Substitutions in a nanobody against a putative transcription regulator

The starting design is a nanobody (VHH) that sets its three binding loops, the CDRs, against a largely helical surface of a putative transcription regulator protein from an uncultured delta proteobacterium. All structures here are modeled, and every statement about binding is a prediction drawn from them, not a measurement.

Target: MYINSIERPQSLTEIAADRLRTAITEGTFSMGQPLSENMLANLFNISKTPIKQALTELRNEGLVVIVPQKGTYVFTATPEDLHQMTELREALEVKGLHCAFARNRKKLVSDLDYIYKHMLRTREEGDTLEYLRLDALFHQSIMTLSANEYLLAAYKLIAVKARAMLFHLSDRPLERKEHFEEHGLIMESLKKGDVETAAAVLRKHVYRHSHIDFSRLDDVSLHNEPLAADRIR

Starting nanobody: DVQLQASGGGSVQAGGSLRLSCVASQNITYFAELGWYRQVPGSQRERVALIRNRYIDYAGSVEGRFTISRDNAKNSIYLQMNNLKPEDSAVYYCRATLFKDYWGQGTQVTVSS

Co-folded model of the target and the binder:
């Protein structure tokens, strides 16, 4: 923000949508969980109108499903959904890395190194949720620095749902060491000016979330059945 | 219109502990950004601790000694203050931010040498 900017107040709808988005993407609400307008209005201490509007915005982002005459539910995702999202992430992130390296190399290295160091501290402290948040920031920073507004727009279209899917489907701690080391390898390659090695590591890194132990993802999917969906209506 | 009522201040000797409480008159603590700030006379309020969802941030001067928490069922925000030092003496204000900024009235903490 520049010092001469005047911040415009967010509407009730915008604030509710932001808070709900965070709750879904960071696991406060489970996949398939029913979201009652009355419950949410009570928890926010506002009327149902801005809640309905916020839920419509989240539906457009793929975070909720509005089922006529039954209700609103947090999204669900299968291992196949995660795989398909991963294919798209690879295409966007690898291209984004090449663009960011070509256009913003110094800032790319500086910003990613800062995030990497915080990931190390978070991993040492065992804070899985903060680690996953920093991982998302690492990938988002690459896309921001690509200086390609169409690539960034395409990534933003899926980023919120992709983060939510990874949070809900990839909460196993055994992945953190190898994923952390891959961030370091990306950093080392970028510092050497070797964007092709960095891209190869990034590709492997993105697919690691998708391909590790589908049997465990199947177990998580069984536990993610919507609660009481048939009991709401 | 949410009211925040802060309490739990008092006088203690250095090395002591205090627990501050802040009760909201309505449901707000579930989705709001929650915090404690402090102010000595002649200075601006400074952030002590902040919580939103699962993110917690502390001022460097209190990290490791103070713990912020909330109890959504009681509409309450807490600050546990351990190993208190004379420089922790201030008026402490709770804050909740959701649709507006809501401030408590303040509670005095005095730490003697």
């Amino acid at each position: 923000m520049y010092i001469n900017s005047i911040e415009r107040p967010q509407s009730l709808t915008e604030i509710a949508a932001d808070r709900l988005r965070t709750a879904i993407t960071e696991g406060t609400f489970s996949m398939g969980q029913p979201l009652s307008e009355n419950m949410l209005a009570n928890l926010f201490n506002i009327s149902k109108t801005p809640i309905k509007q916020a839920l419509t915005e989240l539906r457009n982002e793929g975070l909720v499903v509005i089922v006529p005459q039954k209700g609103t539910y947090v999204f669900t995702a299968t291992p196949e959904d995660l795989h398909q999202m991963t294919e798209l992430r690879e295409a966007l992130e690898v291209k984004g890395l090449h663009c960011a390296f070509a256009r913003n190399r110094k800032k790319l290295v500086s910003d990613l190194d800062y995030i990497y160091k915080h990931m190390l501290r978070t991993r040492e402290e065992g804070d899985t949720l903060e680690y996953l948040r920093l991982d998302a920031l690492f990938h988002q920073s690459i896309m921001t620095l690509s200086a390609n507004e169409y690539l960034l727009a395409a990534y933003k279209l899926i980023a919120v749902k992709a983060r939510a899917m990874l949070f809900h489907l990839s909460d196993r701690p055994l992945e953190r060491k190898e994923h952390f080391e891959e961030h370091g390898l990306i950093m080392e390659s970028l510092k050497k000016g070797d964007v092709e090695t960095a891209a190869a590591v990034l590709r492997k890194h993105v697919y690691r979330h998708s391909h590790i132990d589908f049997s465990r993802l199947d177990d998580v999917s069984l536990h993610n059945e919507p609660l009481a969906a048939d009991r709401i209506r | 219109d949410v009211q925040l009522q802060a309490s739990g201040g008092g006088s203690v000797q250095a090395g002591g502990s205090l627990r501050l409480s802040c009760v909201a008159s309505q449901n707000i603590t579930y989705f709001a950004e929650l915090g404690w700030y402090r102010q000595v006379p002649g200075s601006q309020r400074e952030r002590v601790a902040l919580i939103r969802n699962r993110y917690i941030d502390y001022a460097g001067s209190v990290e490791g000694r103070f713990t912020i928490s909330r109890d959504n069922a009681k509409n309450s925000i807490y600050l546990q203050m351990n190993n208190l030092k004379p420089e922790d003496s201030a008026v402490y204000y709770c804050r909740a931010t959701l649709f507006k900024d809501y401030w408590g009235q303040g509670t005095q903490v005095t730490v003697s040498s």

Numbering runs sequentially along each chain, without an antibody scheme. In CDR1, F31 lies among target R19, L20, F29, L43 and F44, and its backbone hydrogen-bonds to that arginine. In CDR3, L98 and F99 meet target F44 and its neighbors. Nanobody Q26, N27 and N53 add hydrogen bonds. Every substitution is made in the nanobody, starting from the parent sequence, meaning the best design so far.

What does N27D+N53G do, given that N27 hydrogen-bonds to the backbone of target N42, while N53 in CDR2 touches target T22 and hydrogen-bonds to target E26 and T28? The mutant ranks far lower, and the parent sequence stays. The model cannot place it reliably. Aspartate may lack a needed hydrogen-bond donor, and glycine has no side chain to bond with, so either could be responsible.

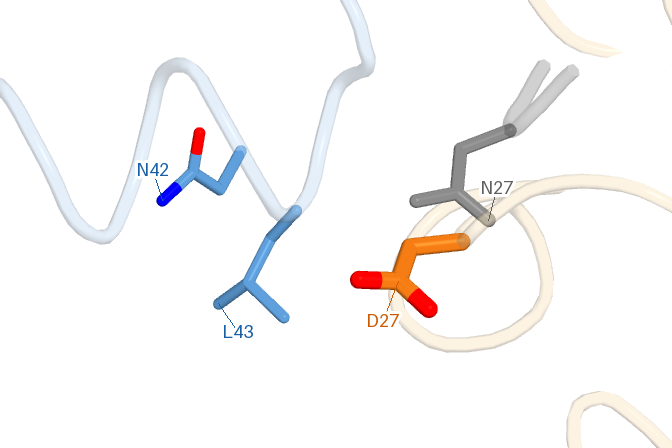
N27D is shown near target N42 and L43, with the old side chain gray, the new one orange and target residues blue. Here and below, any dashes link polar atoms that lie close in one sampled model; only those that persist from model to model count as bonds in the text.

How does N27V+F99M fare, when it changes both the asparagine bonded to target N42 and the ring lying against target L12, I15, F44 and I46? Predicted affinity decreases sharply, and neither substitution is kept. No dependable complex emerges. Valine's side chain cannot hydrogen-bond, and flexible methionine may fill the hydrophobic patch less well than a ring.

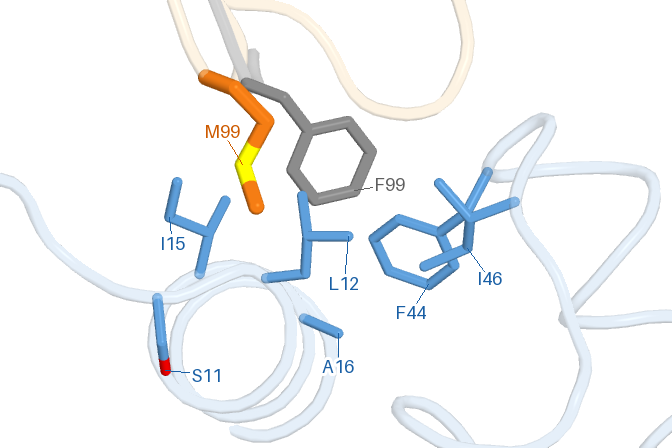
F99M is overlaid on the parent's pose, with target S11, L12, I15, A16, F44 and I46.

Nanobody R52, in CDR2, has no lasting target contact, whereas F99 occupies that hydrophobic patch. What follows from R52N+F99D? By the model, this mutant is much less likely to bind, and it is set aside. Its contacts are uncertain, but burying a charge among nonpolar side chains is a plausible cost. An effect of R52N cannot be excluded.

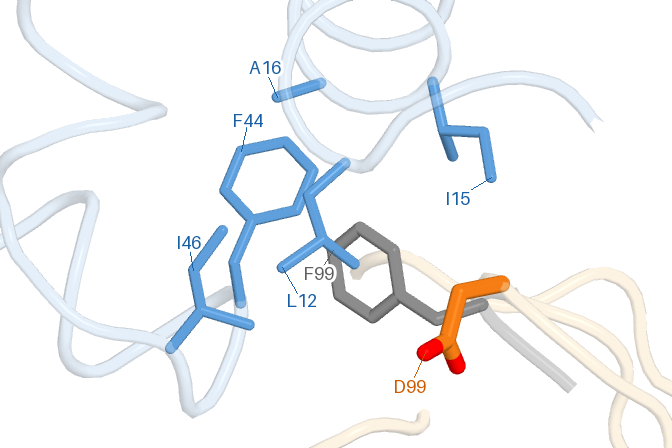
F99D is overlaid on the parent's pose, with target L12, I15, A16, F44 and I46.

What about Y30F+R52Y, which changes a CDR1 tyrosine resting on target L43 along with the same unengaged arginine? It ranks higher and becomes the parent sequence. F30 touches target T28 and F29 as well as L43, Y52 lies against target R19, and N53 gains a hydrogen bond to the backbone of target T22. Losing the hydroxyl may let ring 30 settle closer, while ring 52 adds contact surface. Their shares of the gain cannot be separated.

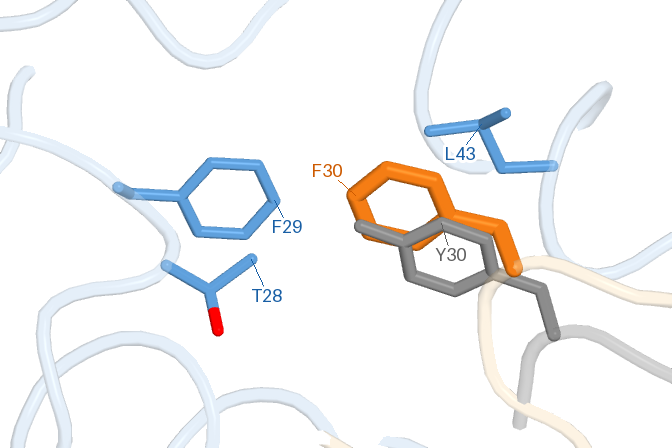
Y30F is shown with target T28, F29 and L43.

N27 still bonds to the backbone of target N42, and L98 rests on target R19 and F44. How does N27D+L98I compare? It is predicted to bind far more weakly and is dropped. Although both substitutions preserve size, the model finds no reliable arrangement. Aspartate may forfeit the hydrogen bond, or isoleucine's branching near the backbone may spoil the fit.

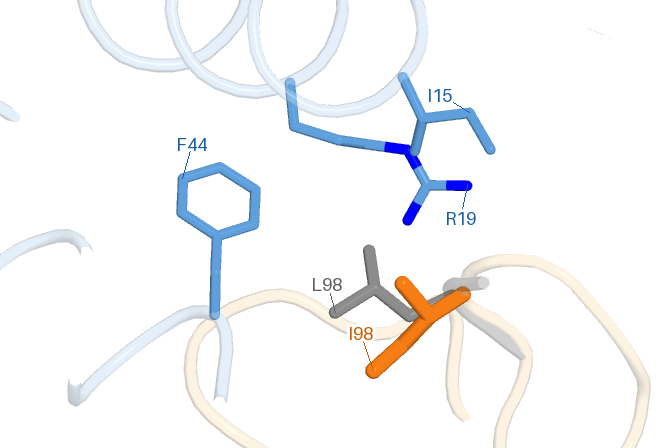
L98I is superimposed on the parent's pose, beside target I15, R19 and F44.

What happens with F31W+L98E, when F31 sits among target R19, L20, F29, L40, L43 and F44, and L98 borders the same site? The mutant ranks far lower, leaving the parent sequence in place. Its position on the target is unresolved. Tryptophan may be too bulky, and glutamate, despite the nearby arginine, may be a poor partner for target F44.

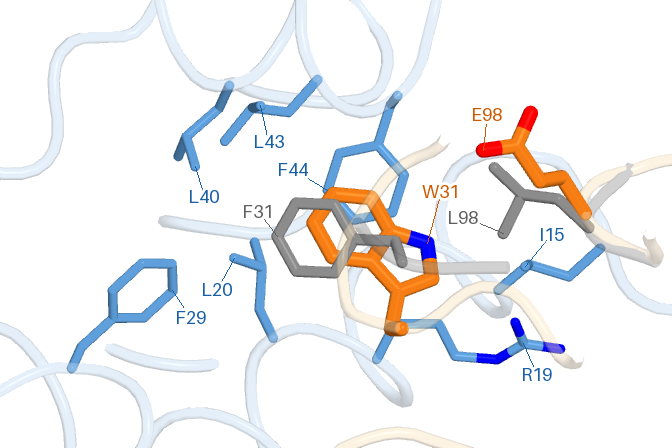
F31W+L98E is overlaid on the parent's pose, with target I15, R19, L20, F29, L40, L43 and F44.

N27 hydrogen-bonds to target N42, and N53 now does so to target T28 and the backbone of target T22. Where does N27I+N53S rank? It ranks much lower and is not carried forward. There is no trustworthy structure to inspect, but isoleucine offers no polar group, and serine may be too short to reach the asparagine's partners.

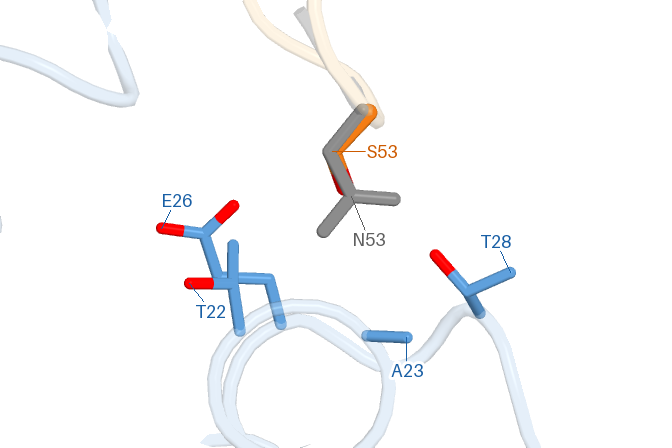
N53S is superimposed on the parent's pose, beside target T22, A23, E26 and T28.

I28, in CDR1, only grazes target L43, while N53 bonds to target T22 and T28. What is the effect of I28F+N53G? Predicted affinity decreases greatly, so the parent sequence stands. The model settles on no clear binding mode. Glycine may cost hydrogen bonds and loosen CDR2, and the larger ring could also disturb CDR1.

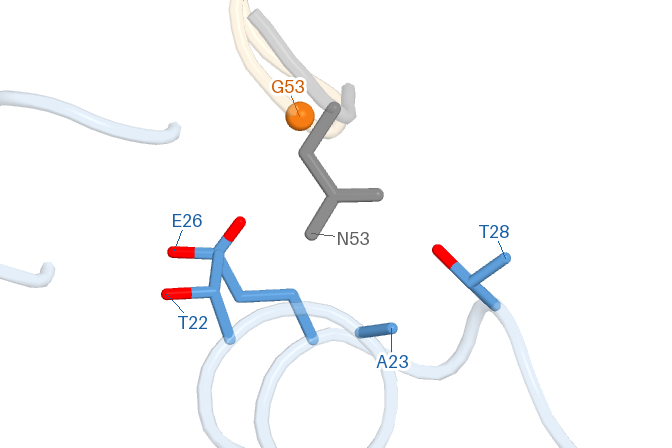
N53G is overlaid on the parent's pose, with target T22, A23, E26 and T28.

What does I28V+D57R do, trimming the residue that grazes target L43 and replacing a CDR2 aspartate close to target D127? The mutant is predicted to bind much more tightly and becomes the parent sequence. V28 remains a marginal contact, while R57 lies against target D127 and forms a salt bridge with it. Turning repulsion into attraction is the likeliest explanation, although D57R is not tested alone.

Other contacts shift too. N27 gains a further hydrogen bond to target N42. N53 touches target E26 but loses its bond to the backbone of target T22, and R54 trades a hydrogen bond to the backbone of target E26 for a salt bridge with that residue.

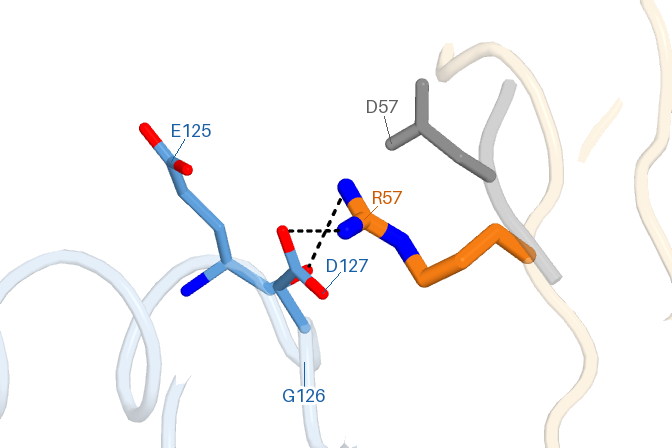
D57R is shown with target E125, G126 and D127.

Q26, in CDR1, touches and hydrogen-bonds to target N45. Y55, in CDR2, hydrogen-bonds to target E26 and lies against it and target T128, L129 and L132. How does Q26F+Y55F fare? Predicted affinity increases, and both substitutions join the parent sequence. Each phenylalanine keeps its predecessor's packing partners but loses the hydrogen bond, so the contacts alone do not explain the gain. Perhaps those bonds did not repay the cost of drawing polar groups out of water.

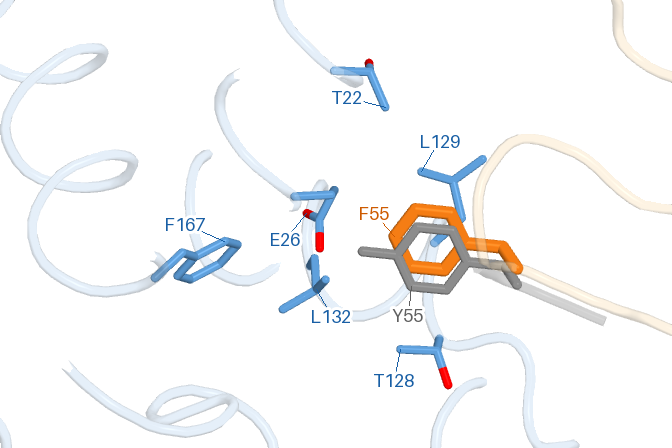
Y55F is shown with target T22, E26, T128, L129, L132 and F167.

F30 meets target T28, F29 and L43. R54, in CDR2, forms salt bridges with target E26 and E175 while pressing against the like-charged target R172. What comes of F30W+R54M? The model finds it far less likely to bind, and it is discarded. No reliable contacts can be assigned. Losing the salt bridges may outweigh any relief from repulsion, or tryptophan may crowd its site.

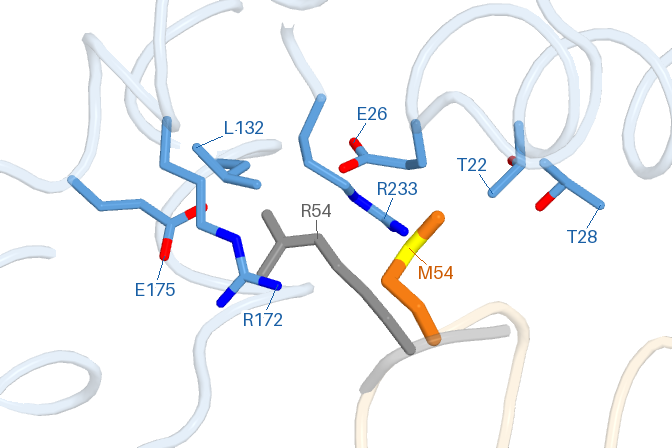
R54M is overlaid on the parent's pose, with target T22, E26, T28, L132, R172, E175 and R233.

How does L98K+F99D compare, given that L98 touches target R19 and F44, and F99 covers target L12, I15, F44 and I46? It is predicted to bind far more weakly, and the parent sequence is retained. The model yields no convincing complex. Both charges probably suit this largely nonpolar surface poorly, and lysine may also be repelled by target R19.

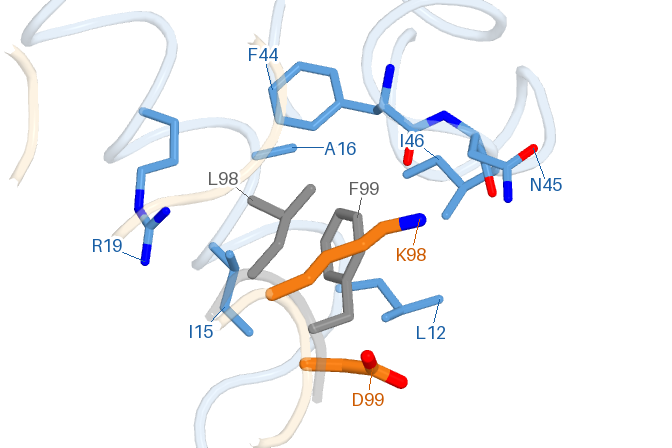
L98K+F99D is superimposed on the parent's pose, beside target L12, I15, A16, R19, F44, N45 and I46.

What follows from F30M+F55S, which replaces the ring against target T28, F29 and L43 and the ring against target E26, T128, L129 and L132? Predicted affinity decreases steeply, and neither change is kept. The mutant's placement is uncertain. Serine probably leaves much of its site uncovered, and methionine may not reproduce the fit of a flat ring.

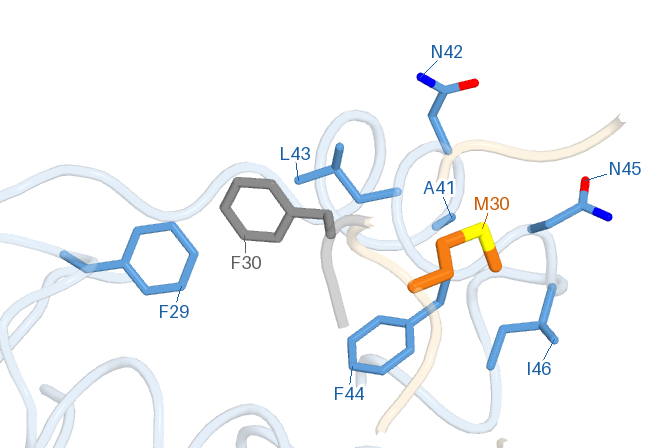
F30M is overlaid on the parent's pose, with target F29, A41, N42, L43, F44, N45 and I46.

N53 touches target T22 and hydrogen-bonds to target T28, while R57 now forms salt bridges with target E125 and D127. What does N53F+R57Y do? It ranks far lower, and the parent sequence stays. F53 lies against target T22, A23 and T28 without the hydrogen bond, and Y57 touches target D127 without the salt bridges. F31 also loses contact with target L40, and Y52 loses a hydrogen bond it had acquired to target T22. Added aromatic surface apparently fails to compensate for the lost polar interactions.

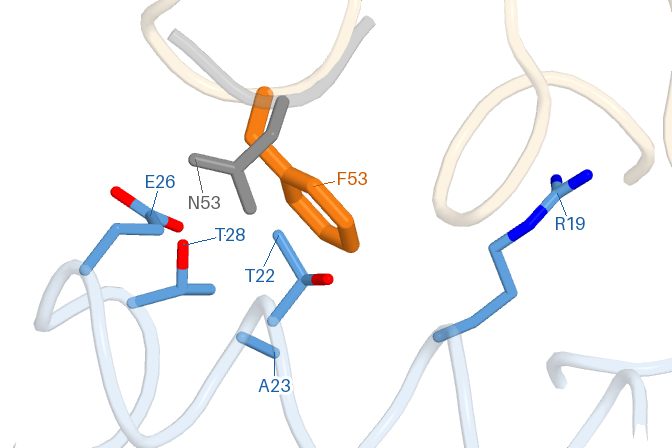
N53F is shown with target R19, T22, A23, E26 and T28.

F55 rests on target E26, T128, L129 and L132, and R57 pairs with target E125 and D127. What happens when F55Y+R57D restores their starting identities? The mutant is much less likely to bind, by the model, and is not adopted. It has no dependable pose, but aspartate would presumably face the acidic loop again. Because F26 and V28 remain, the result suggests that they cannot sustain the earlier gains by themselves.

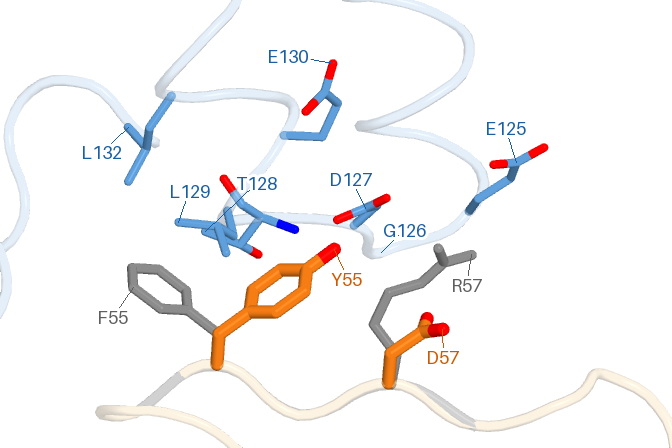
F55Y+R57D is overlaid on the parent's pose, with target E125, G126, D127, T128, L129, E130 and L132.

The best design overall carries Q26F+I28V+Y30F+R52Y+Y55F+D57R. It ranks far higher than the starting design, and its interface is modeled with confidence.

Final nanobody: DVQLQASGGGSVQAGGSLRLSCVASFNVTFFAELGWYRQVPGSQRERVALIYNRFIRYAGSVEGRFTISRDNAKNSIYLQMNNLKPEDSAVYYCRATLFKDYWGQGTQVTVSS

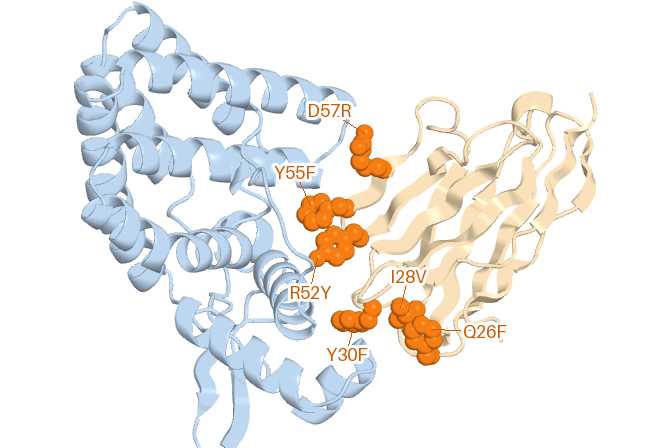
The final complex is shown with the target pale blue, the nanobody pale orange and side chains that differ from the start as orange spheres.

The predictions favor a binder that covers the hydrophobic surface around target L43 and F44 with F30, F31, L98 and F99, and sets further rings against target R19 (Y52) and target L129 and L132 (F55). They favor asparagines at binder positions 27 and 53 for hydrogen bonds to target N42 and T28. They also favor positive charge opposite the acidic sites, with R54 facing target E26 and E175, and R57 facing target E125 and D127.

They disfavor charges at binder positions 98 and 99, an acid at 57, tryptophan at 30 or 31, and the loss of those asparagines or arginines. Since the substitutions all come in pairs, each preference at a single position remains an inference.